Interviewer: Which surface does the nanobody cover on this target, the type VI secretion system tip protein VgrG from Thioploca ingrica? Here are both sequences, each numbered sequentially, without antibody numbering.

Target: MNAPVFTQDNLLITVHSPLGENQLLFKNLQGEEQLSGLFHFQLELLSESRRIDFNDILGKPLTVQIQFAPEHTRYLHGIVTRFAQADTDSRFTTYYADIRPWLWQLTR

Starting nanobody: DVQLVESGGGLVQAGGSLRVSCAASGRNSSNRIMGWFRQAPGKEREFVAAINPFDGNTYYADSVKGRFTISRDSAKNTVYLQMNSLKPEDTAVYYCAAARSGSGNVRAFDYNVNYWGQGTQVTVSS

Designer: CDR3 lies along the target's Q8 to I13 and reaches its L25 to K27 strand and R91. CDR2 covers target L12 and Q67 to P70, while CDR1 meets target N10. Every structure and binding outcome here is computed, not measured. Each variant is compared with the template, the best design so far.

Interviewer: Would the nanobody bind better or worse after S101R, in CDR3?

Designer: Worse, by prediction. Serine only grazes target Q8, D9 and N10, and arginine forms a salt bridge with D9. But binder G102 loses its backbone hydrogen bond to target Q8, so the new charge pair may disturb the loop.

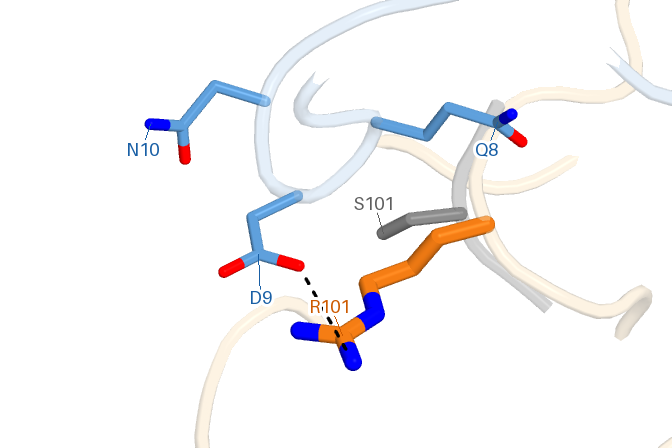
S101R beside target Q8, D9 and N10, with the old side chain gray, the new one orange and target residues blue. In every panel, a dashed line is a polar contact in that particular model; a bond that most other predictions lack is treated as absent in the text.

Interviewer: Would N31Y, in CDR1, compromise the hold on the target?

Designer: Unlikely; the predicted hold stays about the same. Tyrosine gives up asparagine's hydrogen bond to target N10 but still rests against that residue, which may compensate.

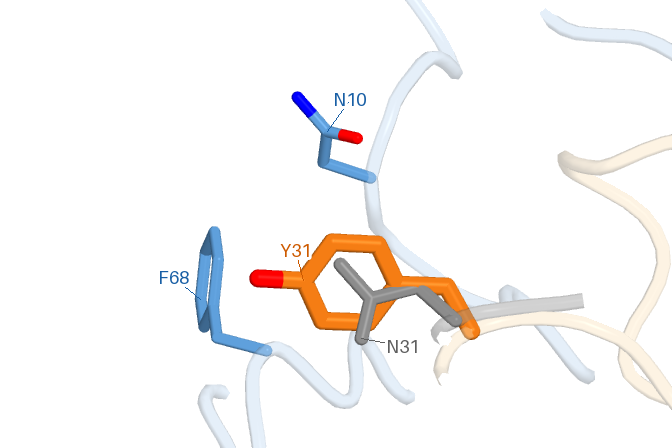
N31Y with target N10 and F68.

Interviewer: Assess whether S103I, in CDR3, damages binding.

Designer: It doesn't; predicted binding improves, and this becomes the template. Serine only brushes target L12, I13 and F26, whereas isoleucine lies against target K27, plausibly using lysine's hydrocarbon stem as a hydrophobic surface. Binder N105 also moves its hydrogen bond from the target's F26 backbone to N22.

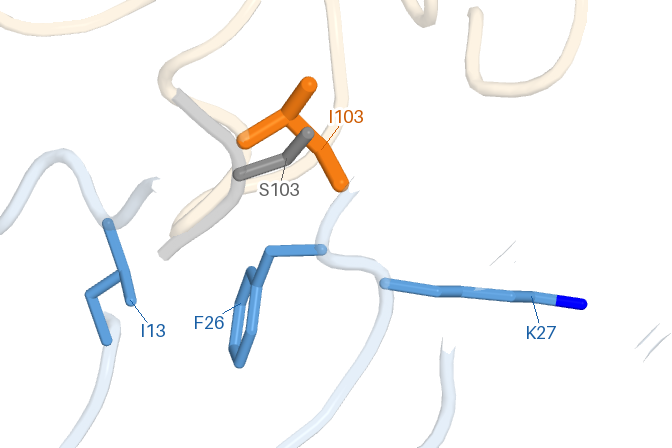
S103I with target I13, F26 and K27.

Interviewer: Would S101E/N105D/D110V, all in CDR3, be a step backward?

Designer: Yes, predicted binding worsens greatly. E101 puts a negative charge beside target D9, D105 leaves target N22 and L25 for T14, and V110 loses the salt bridge to target R91. Any of these could hurt, and new contacts elsewhere don't rescue the variant.

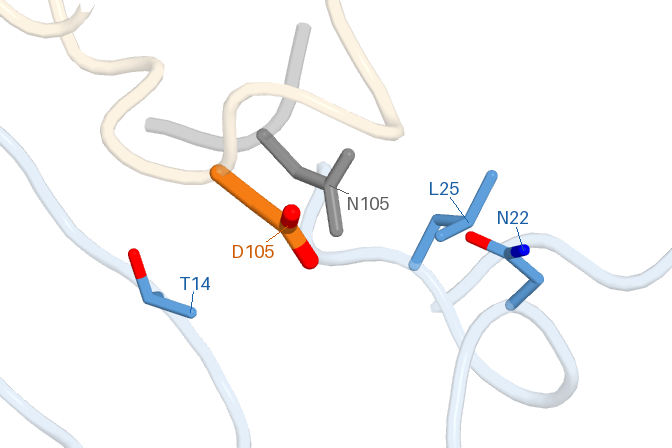
N105D with target T14, N22 and L25.

Interviewer: Should D55Y, in CDR2, go into an affinity-maturation round?

Designer: No; it is predicted to undermine binding. Aspartate hardly reaches target Q67, while tyrosine leans on it and hydrogen-bonds to both Q65 and Q67. Binder N31 loses its bond to target N10, but binder N28 gains one, so the contacts don't explain the decline.

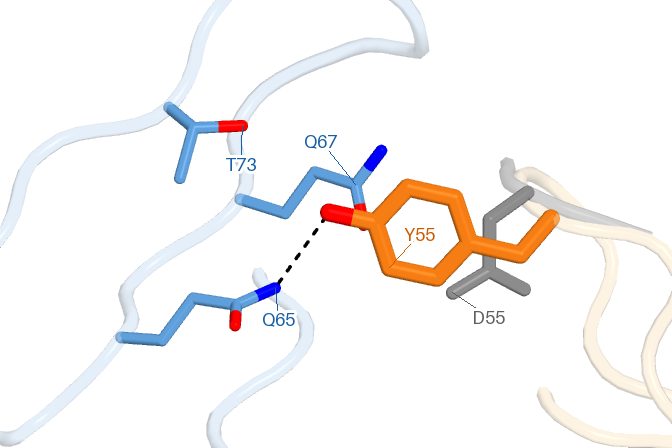
D55Y with target Q65, Q67 and T73.

Interviewer: Is F54M, also in CDR2, a neutral change?

Designer: Yes, neutral in the model. Methionine covers the same target patch as phenylalanine: L12 and Q67 through P70. An aromatic ring seems unnecessary there.

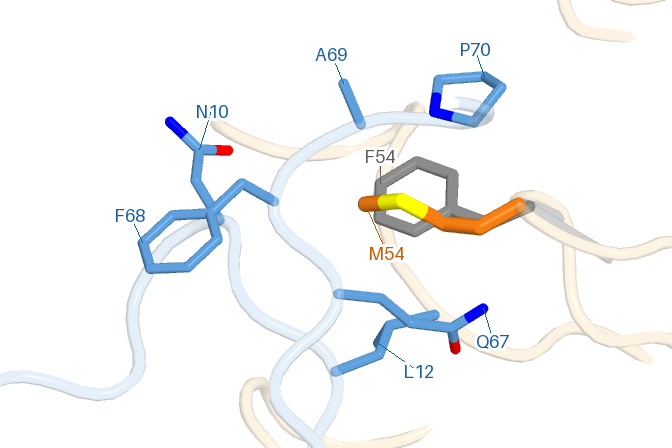
F54M with target N10, L12 and Q67 to P70.

Interviewer: Is binding better or worse after G102R, in CDR3?

Designer: Better, as computed, giving a new template. Arginine keeps glycine's backbone hydrogen bonds to target L11 and I13, adds side-chain contact with D9 and I13, and bonds to the F6 backbone. That extra reach probably outweighs the loss of binder N31's bond to target N10.

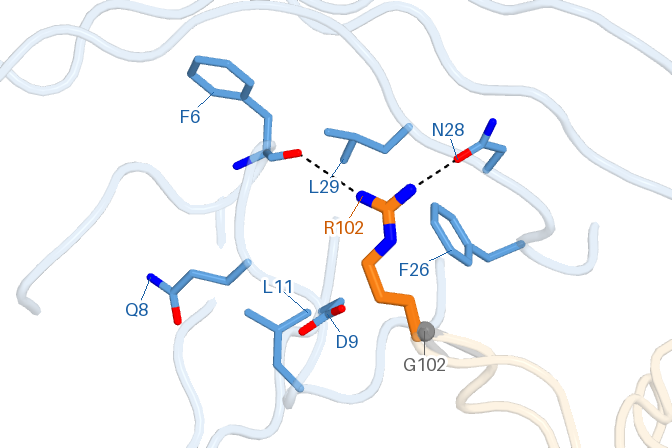
G102R with target F6, Q8, D9, L11, F26, N28 and L29.

Interviewer: Would F54L/D55N loosen the nanobody's grip?

Designer: Unlikely; the modelled grip tightens, and both mutations enter the template. Leucine keeps the target patch except F68, while binder positions 52 and 55 lose hydrogen bonds to target Q67. In exchange, binder N31 bonds to target N10 and the F68 backbone, and binder S101 to the target's D9 backbone. The loops may settle better, but neither mutation can be credited alone.

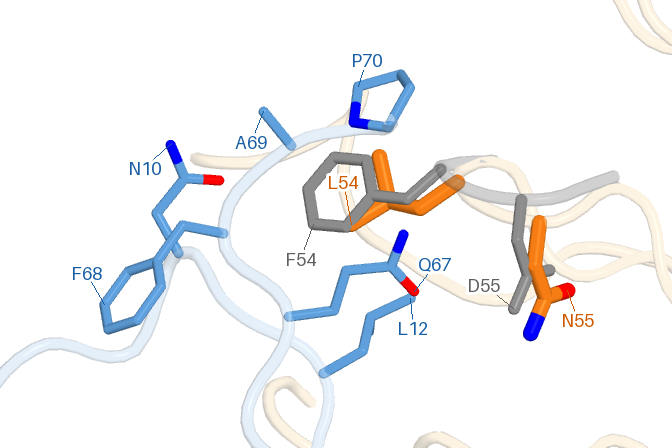
F54L/D55N with target N10, L12 and Q67 to P70.

Interviewer: Does N31Y damage binding on this template?

Designer: It does; predicted binding suffers badly. Asparagine now bonds to the target's N10 side chain and the backbones of N10 and F68, whereas tyrosine merely skims P70. Binder N28 and R102 also lose contact with target D9 and I13, respectively. The once neutral mutation apparently has more to disrupt here.

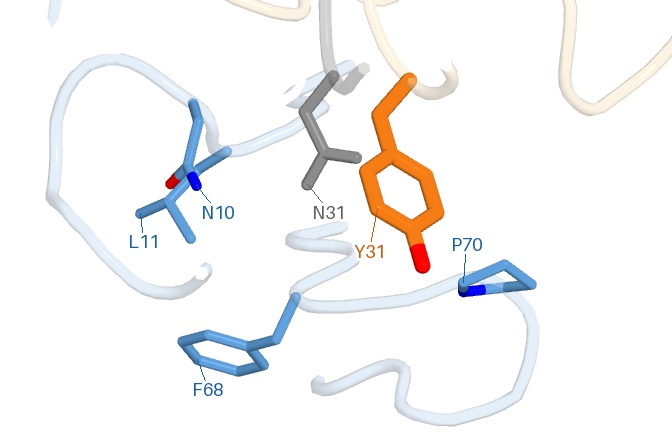
N31Y with target N10, L11, F68 and P70.

Interviewer: Would R100E, in CDR3, set the binder back?

Designer: No, the prediction is more like standing still. Arginine's hydrogen bond to the target's K27 backbone gives way to a salt bridge with that lysine. Binder N112 also bonds to it, but binder N31 and S101 lose bonds to target N10 and D9. Gains and losses seem to cancel.

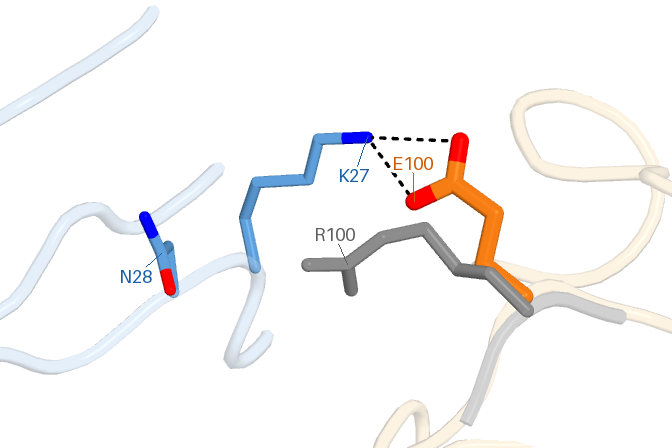
R100E with target K27 and N28.

Interviewer: Does R27D/R102K/G104M belong in affinity maturation?

Designer: No; expected binding falls sharply, and no reliable complex emerges. In the template, CDR1's R27 pairs with target D9, R102 grips target F6, Q8, L11 and I13, and G104 bonds backbone to backbone with target I13. With all three changed, the blame can't be assigned.

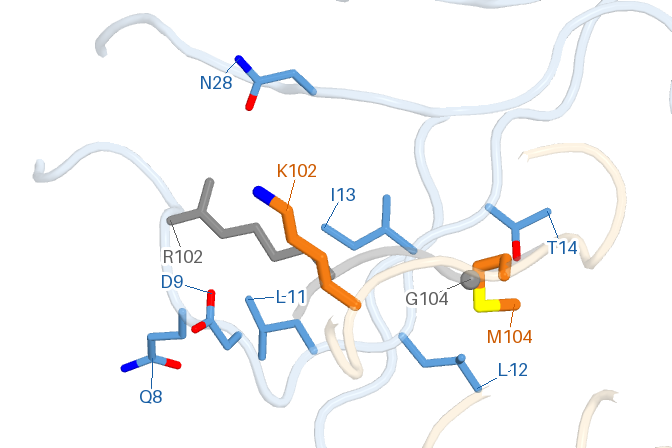
R102K/G104M with target Q8, D9, L11 to T14 and N28.

Interviewer: Is G104P neutral for binding?

Designer: No, it's predicted to be severely detrimental, leaving the placement uncertain. Glycine's backbone bonds to target I13. Proline has no amide hydrogen, restricts the backbone and adds bulk, any of which could spoil that close approach.

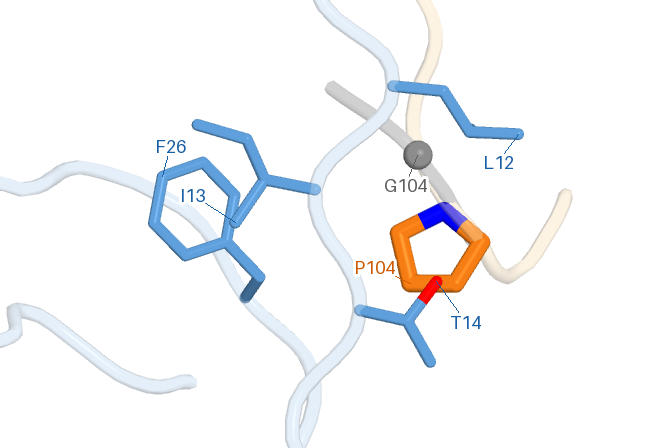
G104P with target L12, I13, T14 and F26.

Interviewer: Better or worse with R27Y?

Designer: Neither; predicted binding is similar. Tyrosine replaces the salt bridge to target D9 with a hydrogen bond and close contact, although binder N31 loses bonds to target N10 and F68. A positive charge seems optional at this position.

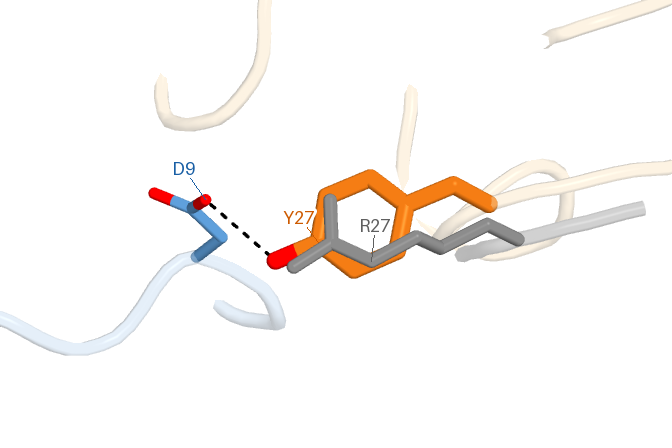
R27Y with target D9.

Interviewer: Would R102S/R107D/D110Y, all in CDR3, compromise the hold?

Designer: Yes, severely, according to a prediction that finds no convincing docking. The variant removes R102's long side chain, reverses the charge of R107 beside target N22, and removes D110's salt bridge to target R91. Both ends of the CDR3 contact change, so no single cause stands out.

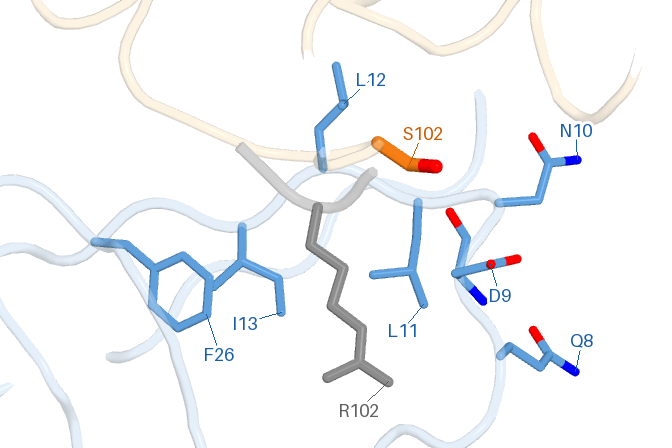
R102S, laid onto the earlier design's pose, with target Q8 to I13 and F26.

Interviewer: Assess whether R32W, in CDR1, harms binding.

Designer: It does; computed binding drops steeply, with no dependable binding mode. Arginine has only marginal contact with target L12, so the contacts don't explain this. Tryptophan might crowd the neighboring loops.

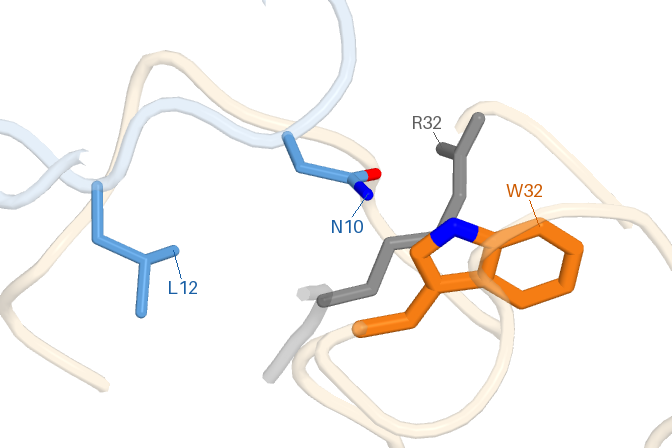
R32W with target N10 and L12.

Interviewer: Would L54I be a step backward?

Designer: Yes, modelled binding worsens, though both residues touch target L12, Q67, A69 and P70. Isoleucine branches closer to the backbone than leucine, methionine or phenylalanine, so shape may matter in a way the contacts don't show.

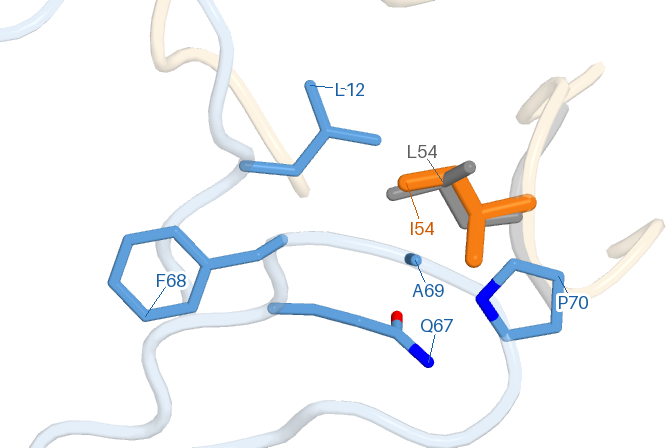
L54I with target L12 and Q67 to P70.

Interviewer: Should L54F/S101L/I103S go into affinity maturation?

Designer: No; it is expected to weaken binding greatly, and the model can't place it securely. It restores phenylalanine over target L12, removes the serine that bonds to target D9, and takes isoleucine away from target K27. That last reversal undoes an earlier gain, but its share is unknown.

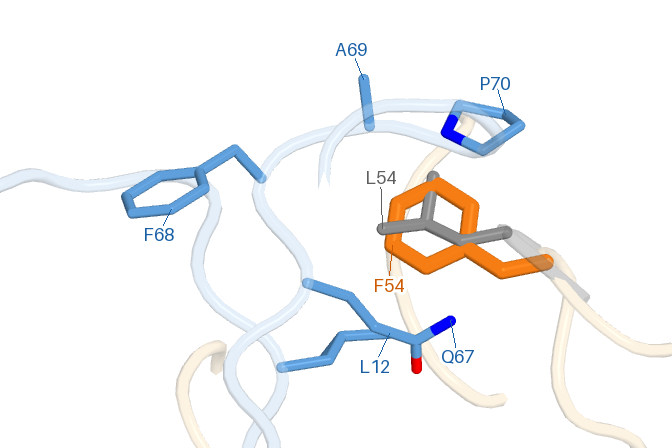
L54F with target L12 and Q67 to P70.

Interviewer: Is G104Y a neutral change?

Designer: No, it's strongly detrimental in the prediction, again without a trustworthy complex. Tyrosine retains an amide hydrogen yet fares like proline. That suggests bonding to target I13 depends on glycine's small size or backbone freedom.

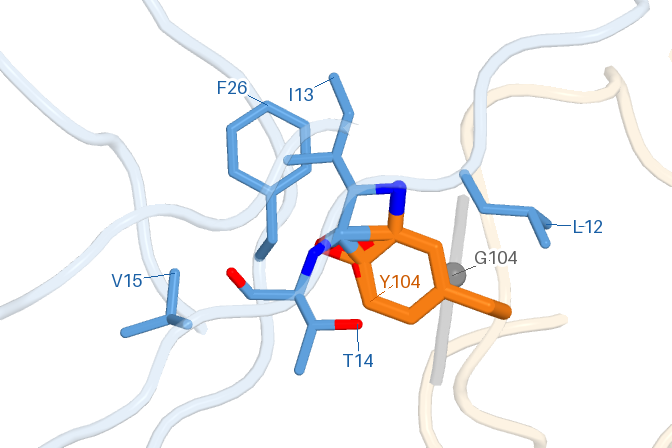
G104Y with target L12 to V15 and F26.

Interviewer: Would binding be better or worse after N31Y/R100K/Y111G?

Designer: Better, by prediction, so all three are kept. Y31 rests against target N10 without asparagine's hydrogen bonds, K100 loses arginine's bond to the target's K27 backbone, and G111 gives up tyrosine's contacts with target L46, D89 and F92. These losses don't explain a gain. Since N31Y alone does so poorly on the same template, its effect appears to depend on its companions.

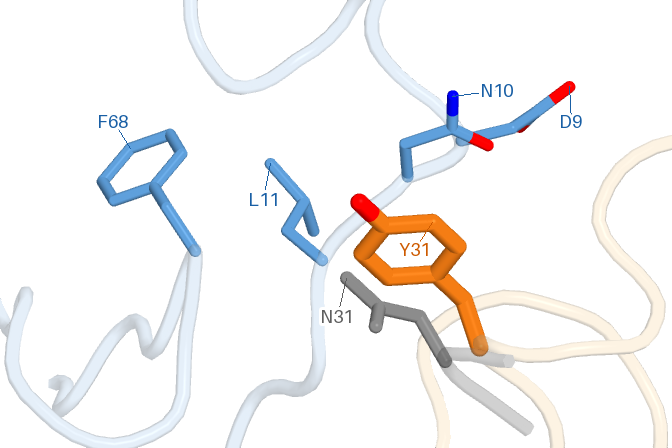
N31Y with target D9, N10, L11 and F68.

Interviewer: Which design comes out best overall?

Designer: That last variant, which carries N31Y/F54L/D55N/R100K/G102R/S103I/Y111G. It is predicted to bind far better than the start, with a confidently modelled interface.

Final nanobody: DVQLVESGGGLVQAGGSLRVSCAASGRNSSYRIMGWFRQAPGKEREFVAAINPLNGNTYYADSVKGRFTISRDSAKNTVYLQMNSLKPEDTAVYYCAAAKSRIGNVRAFDGNVNYWGQGTQVTVSS

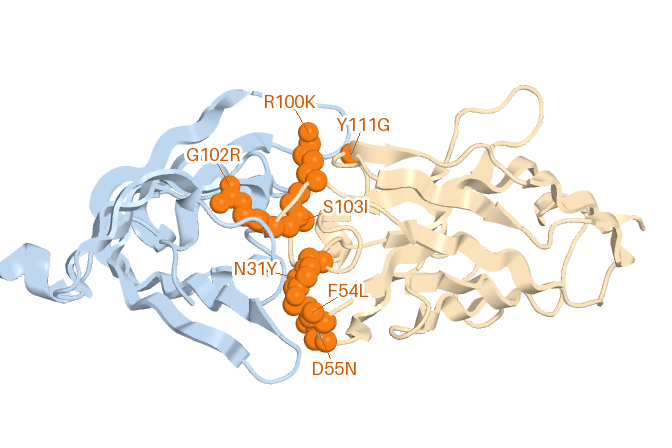
The final complex, with the target pale blue, the binder pale orange and side chains that differ from the start as orange spheres.

Interviewer: What does this target want from a binder?

Designer: The predictions favor a CDR3 that pairs its backbone with target I13. That means glycine at binder 104, arginine at 102 reaching target F6, D9, L11 and I13, and hydrophobic isoleucine at 103 against target K27. Binder N105, R107 and D110 extend the interface to target L25, N22 and R91, though none is tested alone.

In CDR2, they favor a hydrophobic residue at 54 over target L12, Q67 and A69, with leucine preferred to isoleucine. Near target D9, serine suits binder 101, and either arginine or tyrosine suits 27. Binder 100 tolerates either charge, while tyrosine at 31 depends on context.

They argue against proline or bulk at binder 104, tryptophan at 32, tyrosine at 55 and arginine at 101. An added salt bridge or hydrogen bond is not enough by itself to improve predicted binding on this surface.